Engineer: The target is a bacterial CheW-like domain-containing protein, with this sequence: MMILPFTIDDSRYCINIDNVVEVIPFVKITPIPKSSEHLKGLINFRGSLIPVFDLAYYLKQHYTNIYLSTRIIVVRDTDVPEIEFGIISEEVSETFSLDSKFQEEKINSYTAHPFIDEVFLIDFEMVHLVNLKKLITTIENYL

The binder is a nanobody, numbered sequentially along its chain, and starts as: EVQLVESGGGLVQAGGSLRLSCVASGITKKKMFRAWYRQPPGNERDWVATIIGSFRFYADSVKGRFTVSRDNAKNTLYLQMNSLEPEDTATYYCWDFFGDIWGQGTLVTVSS

In silico complex, binder last:
Amino acid sequence: MMILPFTIDDSRYCINIDNVVEVIPFVKITPIPKSSEHLKGLINFRGSLIPVFDLAYYLKQHYTNIYLSTRIIVVRDTDVPEIEFGIISEEVSETFSLDSKFQEEKINSYTAHPFIDEVFLIDFEMVHLVNLKKLITTIENYL
Amino acid sequence: EVQLVESGGGLVQAGGSLRLSCVASGITKKKMFRAWYRQPPGNERDWVATIIGSFRFYADSVKGRFTVSRDNAKNTLYLQMNSLEPEDTATYYCWDFFGDIWGQGTLVTVSS
Repeated sequence: MMILPFTIDDSRYCINIDNVVEVIPFVKITPIPKSSEHLKGLINFRGSLIPVFDLAYYLKQHYTNIYLSTRIIVVRDTDVPEIEFGIISEEVSETFSLDSKFQEEKINSYTAHPFIDEVFLIDFEMVHLVNLKKLITTIENYL
Repeated sequence: EVQLVESGGGLVQAGGSLRLSCVASGITKKKMFRAWYRQPPGNERDWVATIIGSFRFYADSVKGRFTVSRDNAKNTLYLQMNSLEPEDTATYYCWDFFGDIWGQGTLVTVSS
């Protein structure tokens, strides 16, 4: 399984690359005036408006700080391609392949949030696997 | 150039229902660019609802009573308003994000 690792608030996450459309530099996110606080705003992605959500808000009840390394990860549901949105990340790392060796060393005992499937130990660092479908459900519960 | 026209407003008794429509004309392919706002008499304009892709967003004051939807073939955005209350009395506007364009509005009056 190929994954895209990324960082939110000093914690490491990853997502299946099959759900990643593109990683783009941070661009100004246009808020919808007086709209829901659960929606960071909109960006123009390839001529279409997509919503952008800040996972730090869902994980830790605050918004991500913006750094030069900050990126927007555009994700899409593989089964329902109309579901397309941006995720803010403080840093995105190079993709790599999880092999059977890494999967055998996964930590199954704990997930802090409903959209985290598994936790892997990779190079002495805990990496939390985001399940996109469960993330979508989480976002929808707040809408 | 995109033009927005709201319709469906009127006088209704409390507890009643109305369906508002917003028809877009001109060159538009981006149906997710439209939201509903309302301006109560003597007050500022407030956000009501929007639809972006498959996501629907609502102001807390209307959740469970209002439903936003769209018909892509007709370039039309809808707002189904149920269980109307006197505080829902306002001029309702459709807004297009991409063109930053407002319609002329449709007046909804909810009598007690």

Where does it sit?

Analyst: On a largely hydrophobic surface that includes the target's strand residues L42, L49, P51, F53 and F85 and helix residues I139 and E140, beside the loop from T30 to S36. The structures are computed, and so is every binding outcome drawn from them; nothing is measured.

Engineer: The first trial is F57→Y in CDR2, where the binder's phenylalanine touches the target's L39, F53 and L143. What would you expect it to do to binding?

Analyst: Probably weaken it. The variant cannot be placed reliably on the target. The added hydroxyl may be unwelcome among those nonpolar side chains.

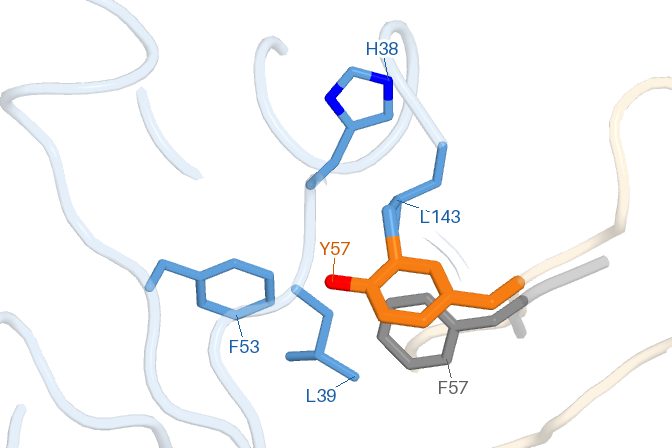
F57→Y, with the old side chain gray, the new one orange, and target residues H38, L39, F53 and L143 blue. In every panel, a dashed line is a polar contact in that particular model; the text follows the consensus of the predictions, so the two can differ.

Engineer: The binder's K31, in CDR1, has no steady contact with the target. After K31→D, does binding go down?

Analyst: No, it is predicted to go up, and this becomes the parent. D31 rests against the target's S48, whose hydroxyl plausibly suits a short carboxylate.

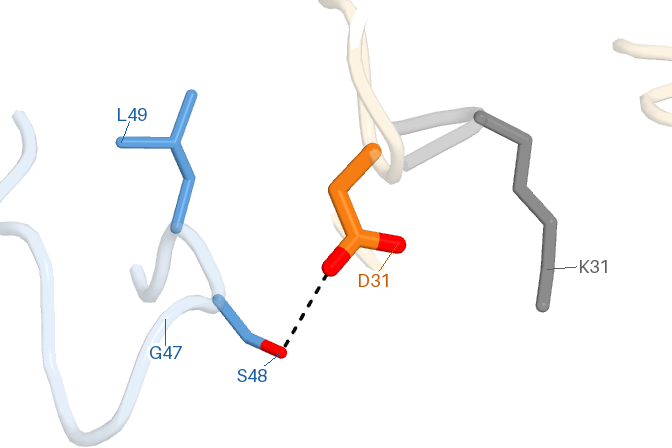
K31→D beside target residues G47, S48 and L49.

Engineer: The binder's F55, in CDR2, nestles among the target's P51, F53, I83, F85, I139, E140 and L143. With F55→W, is the binder less sticky?

Analyst: No, about equally sticky in the prediction, so the parent stays. Tryptophan trades E140 and L143 for I136 and a hydrogen bond to the target's E84 backbone. The pocket seems to accept a larger ring without rewarding it.

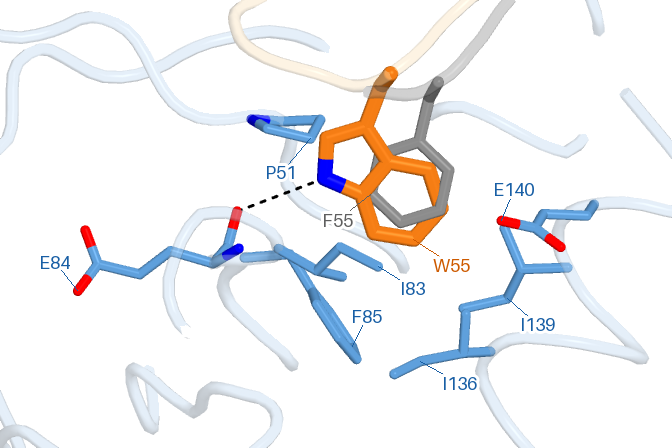
F55→W among target residues P51, I83, E84, F85, I136, I139 and E140.

Engineer: The binder's F33, in CDR1, lies against the target's I32, L42 and L49. Label F33→P as gain, loss or neutral.

Analyst: Neutral, as modelled, and not kept. Proline holds L42 and L49 but lets go of I32, suggesting the aromatic ring is dispensable.

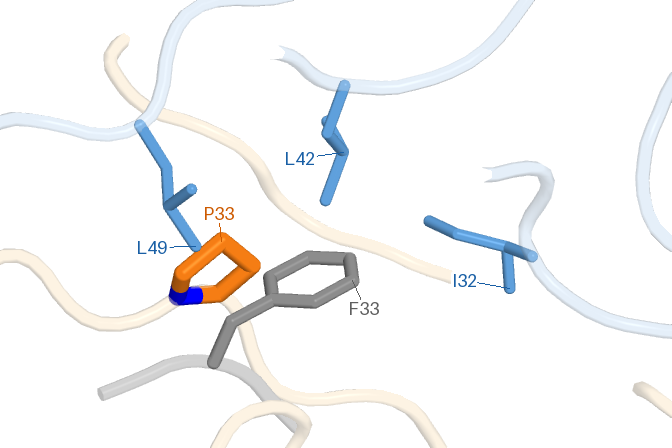
F33→P facing target residues I32, L42 and L49.

Engineer: The binder's T50, in CDR2, only grazes the target's I32. What would you expect from T50→K?

Analyst: Probably much weaker binding, and no dependable bound arrangement emerges. A long, charged side chain likely finds neither room nor a partner beside I32.

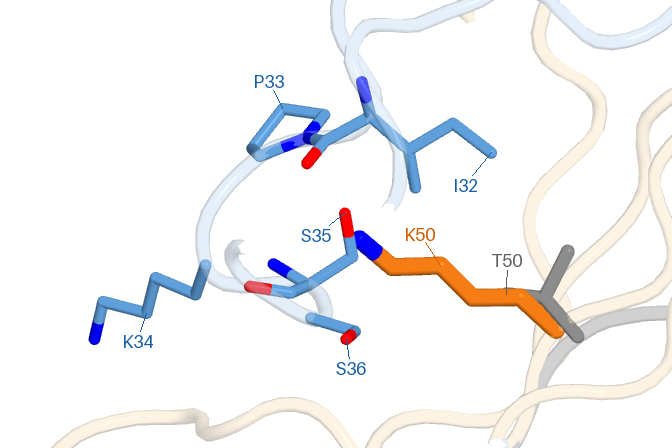
T50→K laid onto the parent's pose, near target residues I32, P33, K34, S35 and S36.

Engineer: Back to F55, in its pocket around the target's P51, F53 and F85. After F55→L, does binding fall?

Analyst: Yes, it is predicted to fall. Leucine touches only I83. The binder's K63 gains a hydrogen bond to the target's N141 backbone, but its W47 loses S36 and its F57 loses L39. Leucine seems too small to fill the pocket.

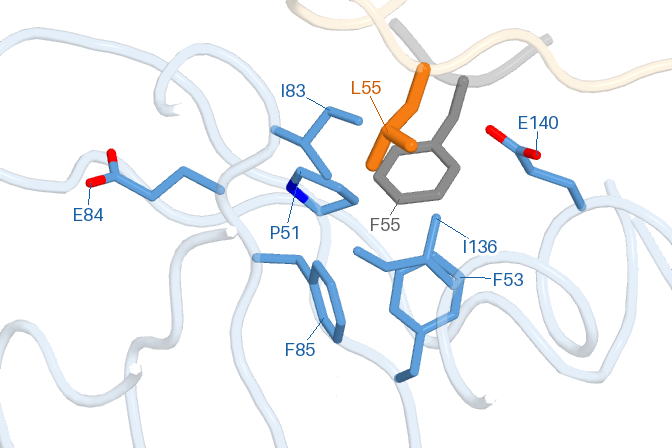
F55→L among target residues P51, F53, I83, E84, F85, I136 and E140.

Engineer: With T50→S, replacing the threonine that brushes the target's I32, is the binder less sticky?

Analyst: No, its computed grip is about the same, so threonine stays. Serine brushes I32 too, and the missing methyl apparently matters little.

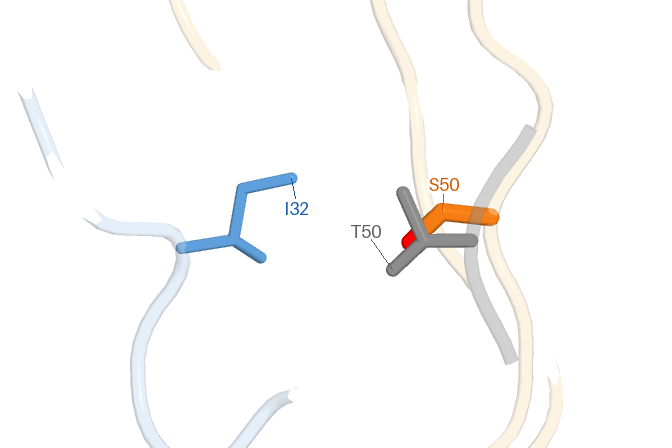
T50→S next to target residue I32.

Engineer: The binder's I52, in CDR2, contacts the target's L39, L42 and P51. Is I52→Y a gain, a loss or neutral?

Analyst: A predicted loss, with the binder's position left uncertain. A bulky ring with a polar tip may not fit where isoleucine does.

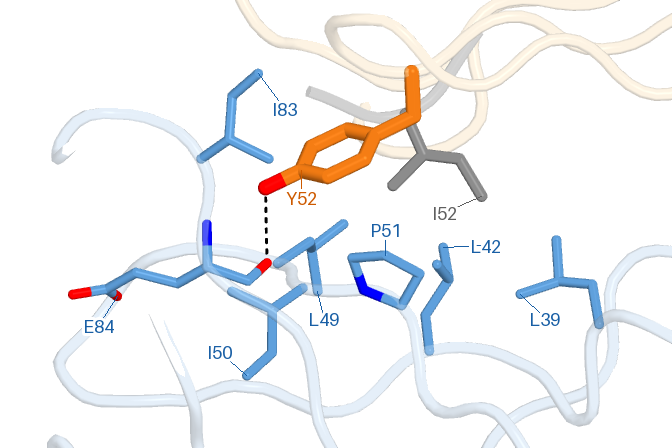
I52→Y near target residues L39, L42, L49, I50, P51, I83 and E84.

Engineer: What would you expect F57→M to do, where the ring meets the target's L39, F53 and L143?

Analyst: Probably strengthen binding, making K31→D/F57→M the parent. Methionine keeps L39 and L143 while giving up F53, so extra contacts do not explain the gain. A flexible, nonpolar chain may settle here more easily than phenylalanine or tyrosine.

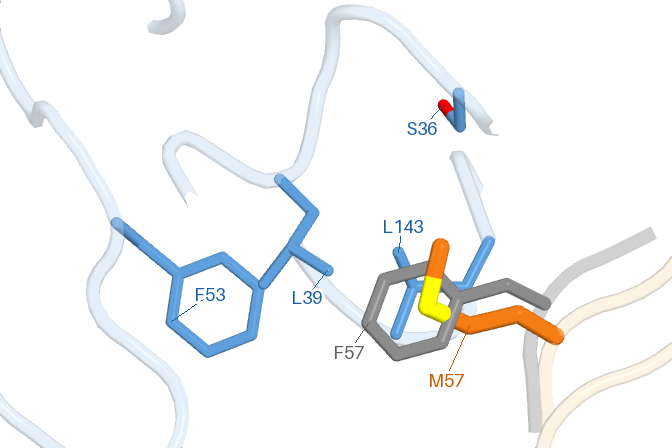
F57→M with target residues S36, L39, F53 and L143.

Engineer: F55 still fills its pocket, from the target's P51 to L143. After F55→W on this parent, does binding drop?

Analyst: No, it stays about level in the prediction, and phenylalanine remains. Tryptophan keeps all the old contacts and adds I136, so the ring already there seems sufficient.

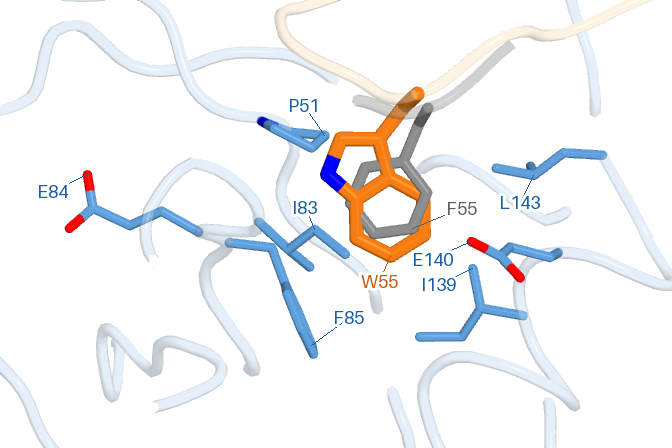
F55→W surrounded by target residues P51, I83, E84, F85, I139, E140 and L143.

Engineer: The binder's F97, in CDR3, leans on the target's T30, L42 and L49. Does F97→Y make it less sticky?

Analyst: No, it is modelled as about equally sticky, and the parent stands. Tyrosine retains only T30, while the binder's I52 picks up the target's I32, perhaps offsetting the lost leucine contacts.

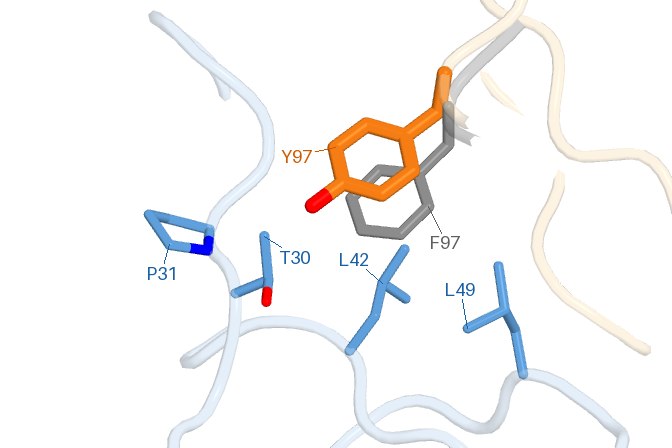
F97→Y beside target residues T30, P31, L42 and L49.

Engineer: Label F55→I, replacing the ring that spans the target's P51, F53, I83, F85 and the neighbouring helix.

Analyst: A large predicted loss. Isoleucine reaches only I83 and F85. The binder's M57 now meets F53 and its K63 meets L143, but that does not compensate. A short, branched side chain probably leaves much of the pocket empty.

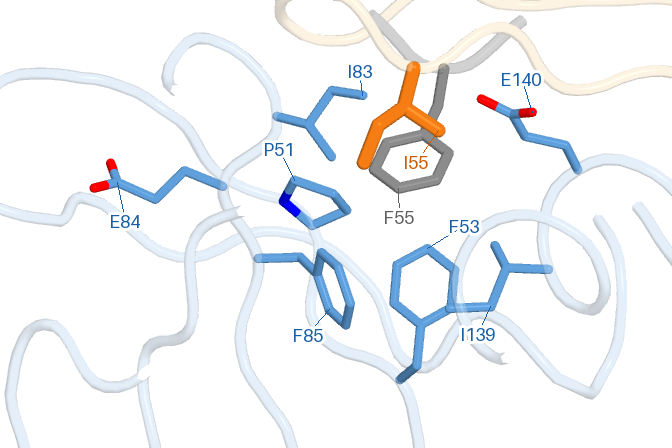
F55→I among target residues P51, F53, I83, E84, F85, I139 and E140.

Engineer: And what would you expect from F55→L in that same pocket, now with M57 present?

Analyst: Probably far weaker binding. Leucine touches just F53, I83 and E140. The binder's M57 gains F53, but its W47 loses K34 and its I52 loses L42. The broad aromatic face may help seat the rest of the interface.

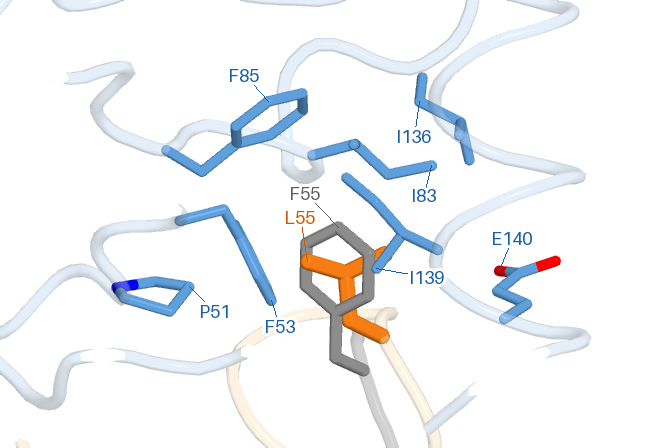
F55→L with target residues P51, F53, I83, F85, I136, I139 and E140.

Engineer: In the parent, D31 rests on the target's S48 and hydrogen-bonds to it. After D31→L, does binding go down?

Analyst: Yes, predicted binding goes down. Leucine makes no lasting contact, and the binder's F97 loses L42. Neither leucine nor the original lysine engages S48, which points to the value of aspartate's hydrogen bond.

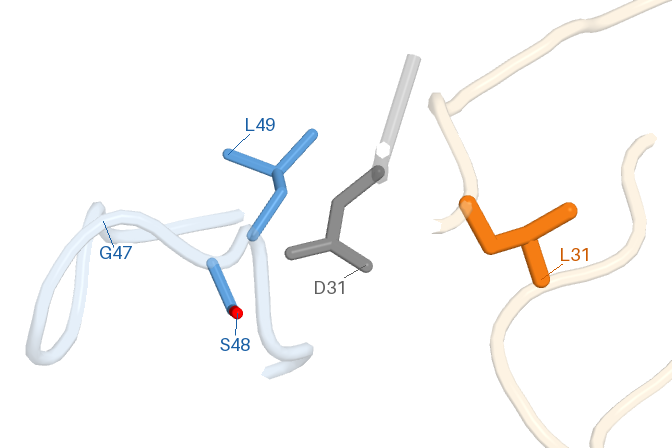
D31→L beside target residues G47, S48 and L49.

Engineer: F33 still touches the target's I32, L42 and L49. With F33→V, is the binder less sticky?

Analyst: No, it is predicted to be far stickier, and this becomes the parent. Valine keeps L42 and L49, and the binder's T50, I52 and W95 all close onto I32, though its F98 loses L49. Removing the ring may let the surfaces draw together. Proline brought no such gain on an earlier parent, so valine's branched shape or more ordinary backbone may matter too.

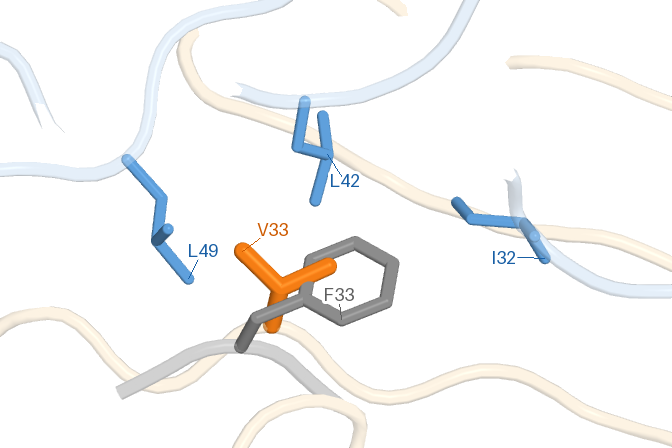
F33→V facing target residues I32, L42 and L49.

Engineer: The binder's S54, in CDR2, skims the target's I83. Label S54→N as gain, loss or neutral.

Analyst: Neutral in the prediction, so serine stays. Asparagine sits more fully against I83, but a polar amide probably gains little from a hydrocarbon neighbour.

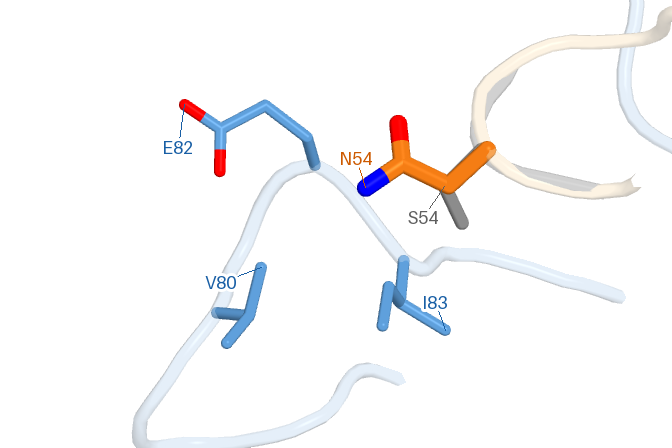
S54→N near target residues V80, E82 and I83.

Engineer: Which design comes out best overall?

Analyst: K31→D/F33→V/F57→M, predicted to bind far better than the start, with a confidently modelled interface. Its sequence is: EVQLVESGGGLVQAGGSLRLSCVASGITKKDMVRAWYRQPPGNERDWVATIIGSFRMYADSVKGRFTVSRDNAKNTLYLQMNSLEPEDTATYYCWDFFGDIWGQGTLVTVSS

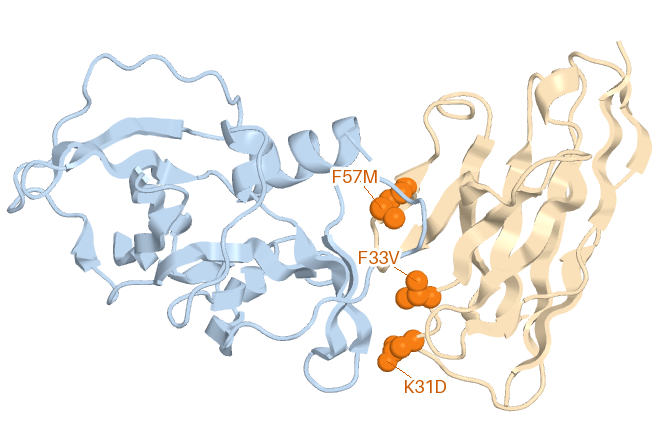
The whole final complex, with the target pale blue, the binder pale orange, and side chains that differ from the start as orange spheres.

Engineer: So what does this target want from a binder?

Analyst: The predictions favor a large aromatic at binder position 55, phenylalanine or tryptophan, filling the pocket formed by the target's P51, F53, I83, F85, I139, E140 and L143. They favor flexible methionine at 57 against L39 and L143, and compact valine at 33 against L42 and L49, with the binder's T50, I52, W95 and F97 gathered around the target's I32. Aspartate is preferred at 31, near S48, although that contact is not a steady one in the final model.

The framework contributes too, though no trial tests it. The binder's E44 and D46 form salt bridges with the target's K34, Y37 and R45 hydrogen-bond to the same loop, W47 lies along it, and K63 bonds to the target's Y142 backbone.

Serine at 50, asparagine at 54 and tyrosine at 97 appear tolerated without benefit. The predictions argue against leucine or isoleucine at 55, lysine at 50, tyrosine at 52 or 57, and leucine at 31.